Redesigning a minibinder against a YceI family protein

A helical glutamine sits amid the binding site on this target, a YceI family protein from Emcibacteraceae, with loops bearing tryptophans and acidic residues nearby. The binder was a helical protein of 71 residues. All structures and binding changes here came from computation, and none was checked experimentally.

Target: MTRIFALLGLLLLFPQAGLSADWAVDPAKSRLGFSSIQTGQPFEGVFKNWSAKISLDPDDLSAASIRVEIDMASVDTSDMQRDSVLPEVEWFDVAHFPKAVFESKNVRLIEGNKYEAEGTLTIRGIGKKVLLPFTLEIDGAVAQAAGGLTLVRTDFGVGQNMWASGQWIGLEVKVTFEIRASTGE

Starting binder: EDEDEDEQEERQLLFDFIMMYKMVKKIFRKNGGEEIAKKIIKILEYYFRKHPKYLEIYVIILILLLRELRR

The two are predicted to dock like this:
């Protein structure tokens, strides 16, 4: 208790320059995508509408904070059949769960420009702890990050009933992102 | 390899039959009147482009589904 209050007080006494670096994502130069298998054939999709609140200072990761909100109705796999069904109850159930959320306050440097965010990914109302590896390159006021992870969709209740076995749609989903962001420095 | 290609085609055709059924049910659940007709036409156009050899089968299945769902 006492140490927690002293730490908060100490943070207030220091200049804010290194407490967090707020990054604004450039949606035109960023992508949140995924790939999977349908009846033995690979397909890709993107989420066209998502936002991120990113506070990350590579020189002080202890104050890192990442929150990504994804509009699940914005899924686009360039296929009418998939895109008609993905929002429905057996899949994303966007009427009840319009957003997926990733949130992390634990970012660590692995080596070089490789980082790992430990956080909670919530899809279809089910939260799971995940480790999100990514690379980060900063050049002045611009950052570029790239990373991804492999999920098992049924861990989140995505694809129920006949879809749960993986017979038609693969259980593994490869998520990838490329983010370009800037700071108001 | 020929067997793999035939099995893959059969799997895709069966998948597409199942998906057409689910899309048609959604159309009748969420729409009325003129919008139903417009969306059914779009489904026929989609499956014609995807499986032109099987268009007659898709039309027959769609007619049978429409009769079932009109209740």
């Amino acid at each position: 208790m006492t140490r927690i209050f002293a730490l908060l007080g100490l943070l207030l006494l220091f200049p804010q320059a290194g407490l967090s670096a707020d990054w604004a994502v450039d949606p035109a130069k960023s992508r949140l995508g995924f790939s999977s298998i349908q009846t033995g054939q690979p397909f890709e999709g993107v989420f066209k509408n998502w936002s991120a609140k990113i506070s990350l200072d590579p020189d002080d990761l202890s104050a890192a904070s990442i929150r990504v909100e994804i509009d699940m109705a914005s899924v686009d796999t360039s296929d009418m059949q998939r895109d008609s069904v993905l929002p429905e109850v057996e899949w994303f159930d966007v009427a009840h769960f319009p957003k997926a959320v990733f949130e992390s306050k634990n970012v660590r440097l692995i080596e070089g420009n490789k980082y790992e965010a430990e956080g909670t990914l919530t899809i279809r109302g089910i939260g799971k702890k995940v480790l999100l590896p990514f690379t980060l390159e900063i050049d002045g006021a611009v950052a570029q990050a790239a990373g991804g992870l492999t999920l098992v969709r049924t861990d989140f209740g995505v694809g129920q009933n006949m879809w749960a076995s993986g017979q038609w749609i693969g259980l593994e989903v490869k998520v990838t992102f490329e983010i370009r962001a800037s700071t108001g420095e | 390899e020929d067997e793999d290609e035939d099995e893959q085609e059969e799997r895709q055709l069966l998948f597409d039959f199942i998906m057409m059924y689910k899309m048609v049910k959604k159309i009748f659940r969420k729409n009325g009147g003129e919008e139903i007709a417009k969306k059914i036409i779009k489904i026929l156009e989609y499956y014609f482009r995807k499986h032109p050899k099987y268009l007659e089968i898709y039309v027959i299945i769609l007619i049978l589904l429409l009769r079932e769902l009109r209740r």

The binder's first helix ran along the site, while its second reached the target's Asp79, Met80 and that glutamine, Gln81. Each round modified the best design so far, called the parent.

In round 1, F17L/I18P scored far below the starting design. The binder's Ile18 had rested against the target's Met162, Trp163 and Trp168, while Phe17 had no lasting contact; the variant, which also carried E56G away from the interface, could not be docked reliably. Proline probably disrupted the contact helix.

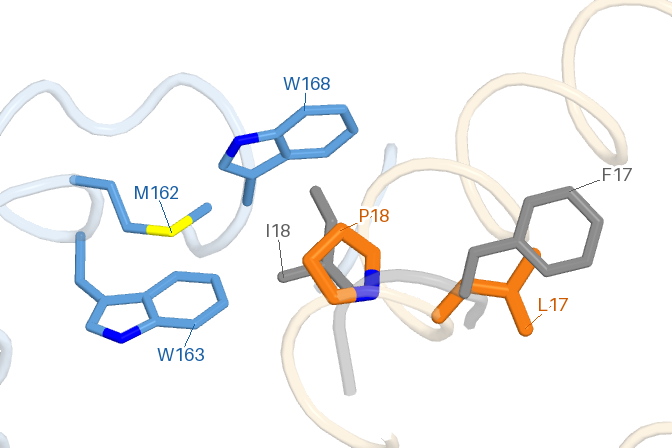
I18P and F17L overlaid on the earlier pose near Met162, Trp163 and Trp168, with old side chains gray, new ones orange and target residues blue. Throughout, dashed lines are the polar contacts of just the one model drawn; the text follows the consensus of the predictions, so the two can differ.

Round 2, L14E/F15V/Y46F, was predicted to bind much more weakly, and its placement was uncertain. The binder's Phe15 had nestled among the target's Gln38, Thr39, Gln81, Trp163, Trp168 and Ile169, with Leu14 against Trp168 and Tyr46 hydrogen-bonded to Asp79. Shrinking the ring, charging a hydrophobic contact or removing the hydroxyl could each have hurt.

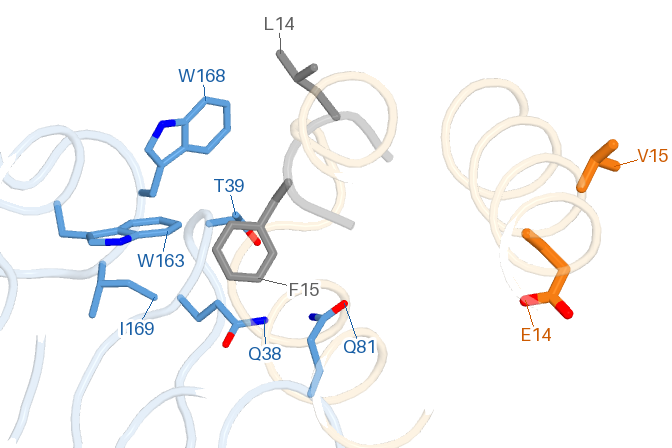
F15V and L14E on the earlier pose, beside target residues including Trp163, Trp168 and Ile169.

Q8E/R11V/Y47F greatly underperformed in silico in round 3. The binder's Gln8 had hydrogen-bonded to the target's Thr39 backbone and Tyr47 to Gln81, while Arg11 grazed Thr39, Gln167 and Trp168. No dependable binding mode emerged, perhaps because the replacements removed hydrogen-bond donors.

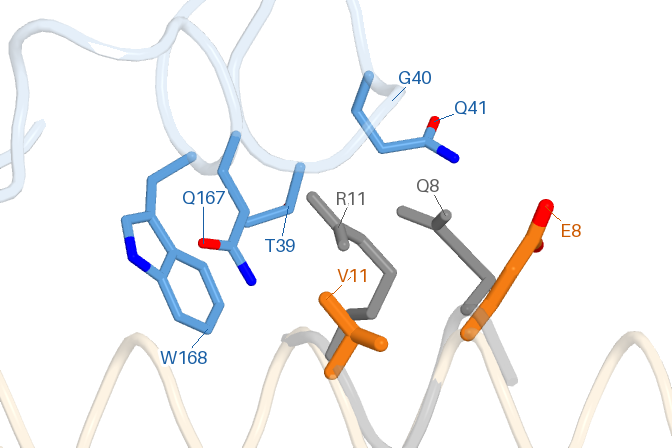
R11V and Q8E near the target's Thr39, Gln167 and Trp168.

With D16N/Y46S in round 4, predicted binding was far weaker and the complex poorly defined. The binder's Asp16 had hydrogen-bonded to the target's Gln81, and Tyr46 had lain across Asp79, Met80 and Gln81. Serine keeps a hydroxyl but likely lacked the reach and surface of tyrosine.

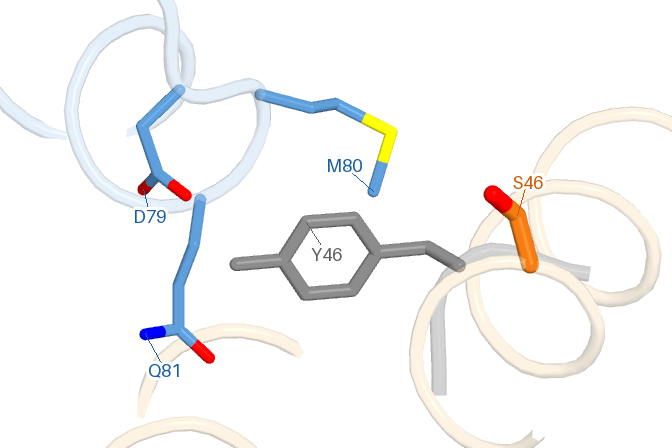
Y46S superimposed on the earlier pose, with the target's Asp79, Met80 and Gln81.

Round 5, K22A/K39E/R70G, scored above the starting design and became the parent. The binder's Lys22 had formed a salt bridge with the target's Glu90 and leaned on Trp163, whereas Ala22 only brushed Val85. Positions 39 and 70 had no persistent contact before or after. The contacts did not explain the gain, but that salt bridge appeared dispensable.

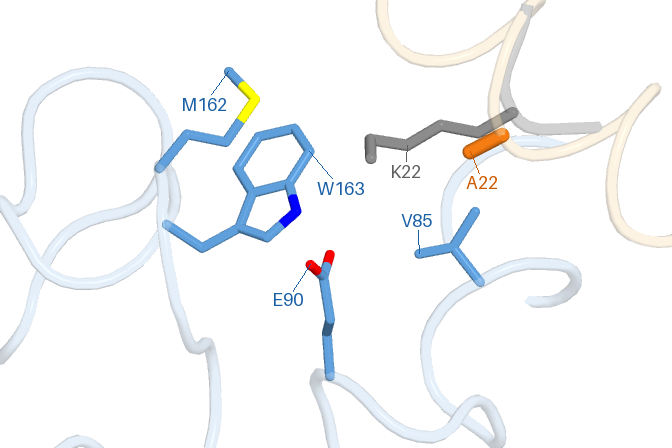
K22A with the target's Val85, Glu90, Met162 and Trp163.

R11H/Q12L/D16H, in round 6, was predicted to weaken binding sharply, leaving no credible complex. In this parent, Arg11 lay against the target's Gln167 and Trp168 and hydrogen-bonded to the Gln167 backbone; Gln12 bonded to Thr39 and Asp16 to Gln81. Histidine may have been too short for position 11 and too bulky for position 16.

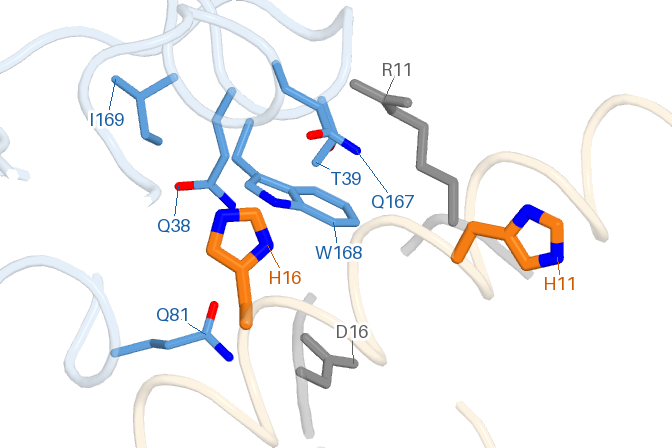
R11H and D16H on the earlier pose, near the target's Gln81, Gln167 and Trp168.

In round 7, K30E/K50R outperformed the parent in silico and replaced it. The binder's position 50 traded a hydrogen bond to the target's Gln81 for a salt bridge with Asp79, which suits arginine's long, charged side chain. Position 30 went from pairing with the target's Glu88 to placing a like charge beside it, and the binder's Met23 lost contact with Met80. The new bridge may have outweighed these costs, though neither replacement was tested alone.

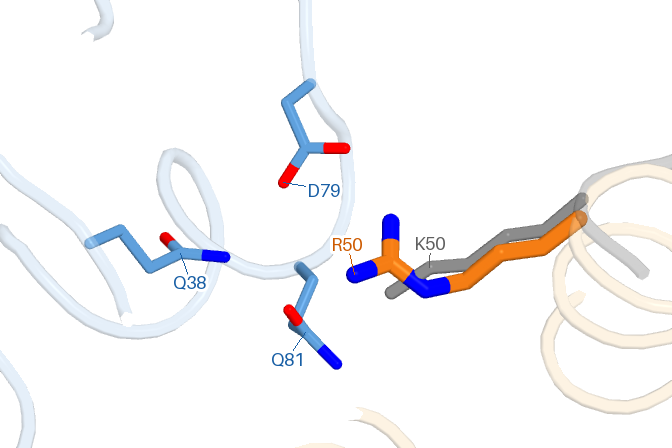
K50R beside the target's Gln38, Asp79 and Gln81.

Predicted binding was much weaker for M19N/R29Y/K42I in round 8, with no trustworthy placement. The binder's Met19 had fitted against the target's Gln81, Val85 and Trp163, Arg29 had paired with Glu88, and Lys42 had skimmed Met80. A short polar residue plausibly suited that largely hydrophobic pocket poorly, and tyrosine could not supply arginine's charge.

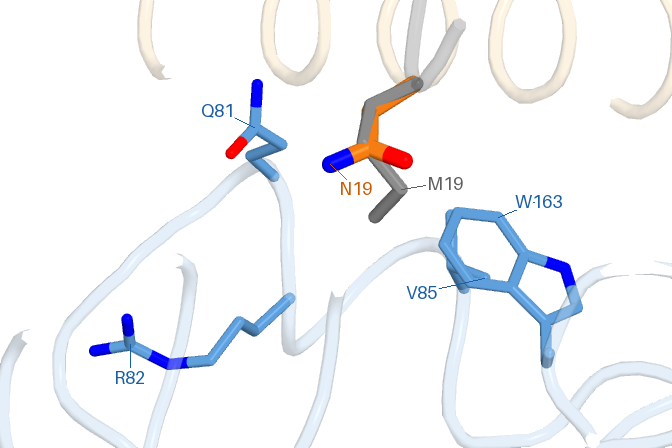
M19N overlaid on the earlier pose, with the target's Gln81, Arg82, Val85 and Trp163.

Round 9, Q12I/L64I/L65F, was predicted to bind more tightly and became the next parent. The binder's Ile12 made only light contact with the target's Thr39, where glutamine had hydrogen-bonded. Its Met23 regained Met80, while Arg50 lost its bridge to Asp79. Positions 64 and 65, on the third helix, stayed off the interface. Altered packing within the binder might have helped, but the contacts gave no clear reason.

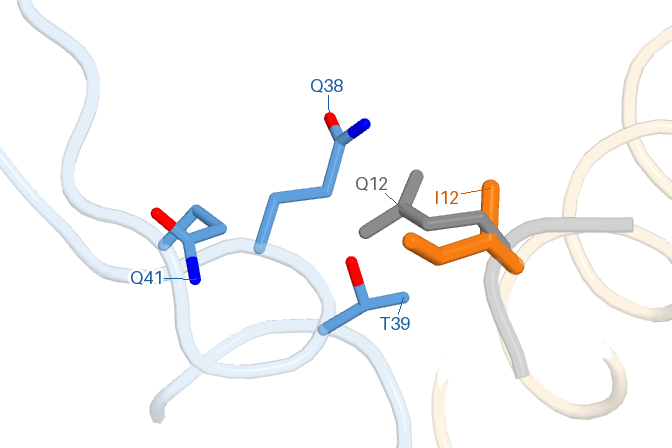
Q12I near the target's Gln38, Thr39 and Gln41.

I12G/D16N/M23F scored well below the parent in round 10. The binder's Gly12 no longer reached the target's Thr39, yet Asn16 kept the Gln81 hydrogen bond, Phe23 covered Met80, Gln81 and Ser84 as methionine had, and Arg50 recovered its bridge to Asp79. These contacts hardly accounted for the drop. Glycine may have loosened the helix, or the charge of Asp16 may have mattered.

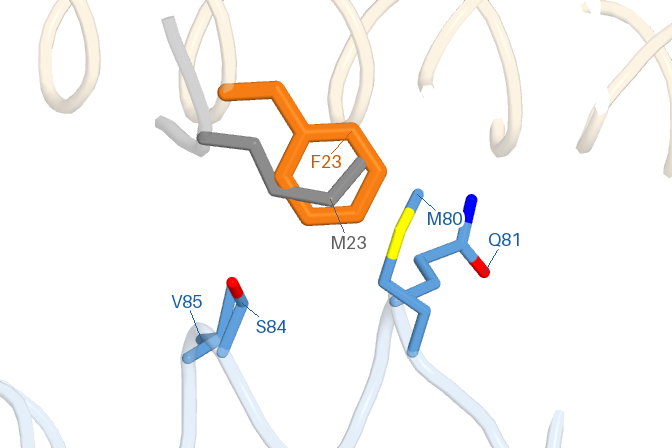
M23F against the target's Met80, Gln81, Ser84 and Val85.

In round 11, K26Y/K42I was predicted to weaken binding considerably. The binder's Tyr26 still lay against the target's Glu88 but lacked lysine's salt bridge to it and hydrogen bond to the Ser84 backbone. Position 42 still only grazed Met80, and the binder's Met23 lost Ser84. A new hydrogen bond from the binder's Tyr46 to Gln81, and relief of the like-charge contact at Glu30, did not compensate. Losing Lys26 seemed the likeliest cause, although K42I had also appeared in round 8.

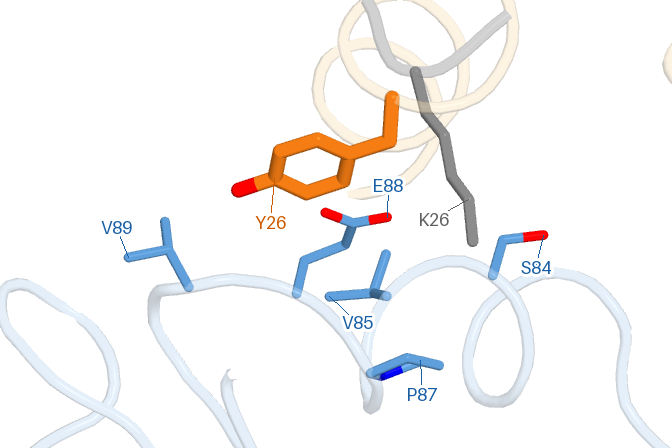
K26Y with target residues including Ser84, Pro87 and Glu88.

G32S/I60A/L66V, in round 12, scored about level with the parent, which was kept. These binder positions, in a loop and the third helix, had no sustained target contact before or after, consistent with the flat result.

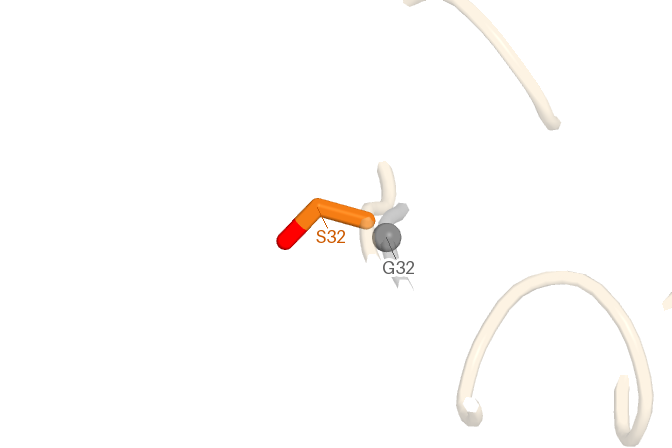
G32S, with no target residue near enough to show.

Round 13, M19W/R29N/I43V, underperformed heavily in silico. The binder's Trp19 retained methionine's partners and added the target's Arg82, Trp91 and Ile169, while Val43 settled more fully against Met80. However, Asn29 lost the Glu88 salt bridge and Arg11 lost contact with Thr39. The missing charge, or crowding by the large indole, may have outweighed the added packing.

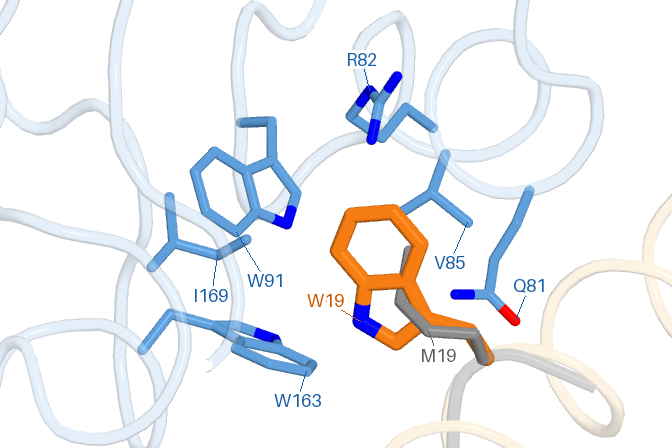
M19W among target residues including Arg82, Val85, Trp91 and Trp163.

For D16T/M19V/I43L in round 14, predicted binding was far weaker and the docking unreliable. The parent's Asp16 had bonded to the target's Gln81, Met19 had reached Val85 and Trp163, and Ile43 had just touched Met80. Threonine and valine are short and beta-branched, so they may have compromised both reach and helix stability.

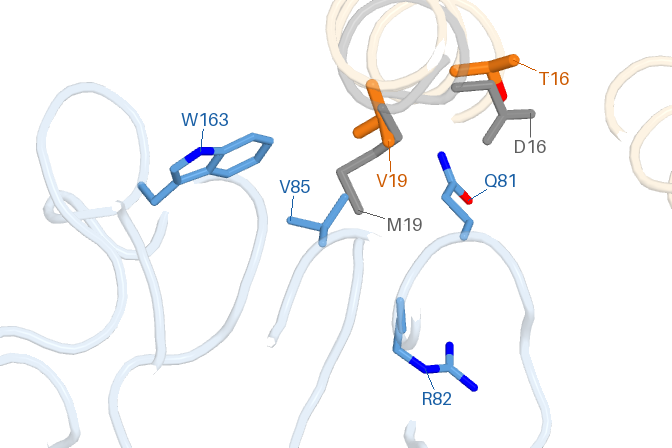
M19V and D16T on the earlier pose, near the target's Gln81, Val85 and Trp163.

In round 15, M19L/R29P/Y47W scored far below the parent and gave no convincing complex. The replacements altered the binder's Met19 contact with the target's Gln81, Val85 and Trp163, removed the arginine paired with Glu88, and took away the Tyr47 hydroxyl bonded to Gln81. Proline could also have bent the helix, so leucine's own effect remained unclear.

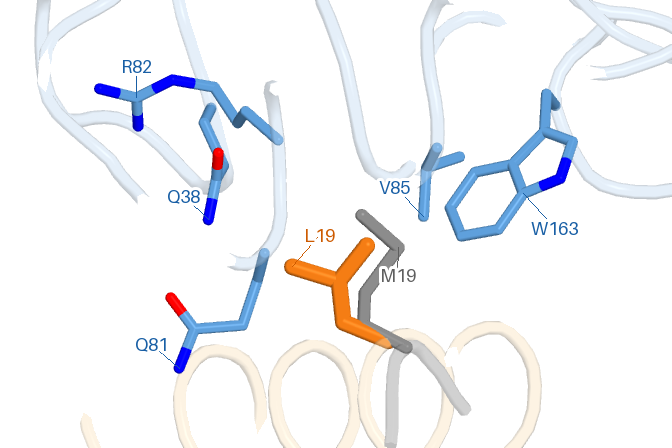
M19L superimposed on the earlier pose, by the target's Gln81, Val85 and Trp163.

The best design overall came from round 9 and carried Q12I/K22A/K30E/K39E/K50R/L64I/L65F/R70G. It scored far above the start, with a confidently modelled interface.

Final binder: EDEDEDEQEERILLFDFIMMYAMVKKIFRENGGEEIAKEIIKILEYYFRRHPKYLEIYVIILIIFLRELGR

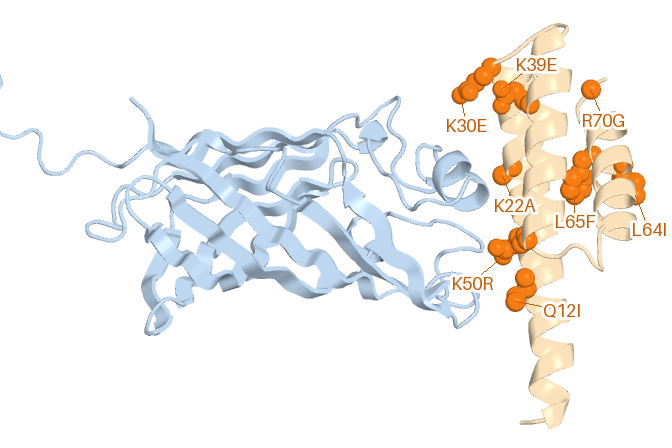
The final complex, target pale blue and binder pale orange, with side chains changed from the start as orange spheres.

For this target, the predictions favored an unbroken first helix presenting hydrophobic Leu14, Phe15, Ile18 and Met19 to the patch around the target's Trp163 and Trp168, with Met23 against Met80, Gln81 and Ser84. They favored Asp16 and Tyr47 hydrogen-bonding to the target's Gln81, Tyr46 to Asp79, and Gln8 and Arg11 to the backbones of Thr39 and Gln167. Long, positive side chains at binder positions 26 and 29 suited the target's Glu88, while the original polar contacts at 12, 22 and 30 could be given up.

The models argued against proline or glycine within the contact helix, a smaller residue at binder position 15, and loss of charge at 16, 26 or 29. Every variant replacing Met19 also fell, even the one with broader contacts. Since replacements always came in groups, these preferences remained inferences about individual positions.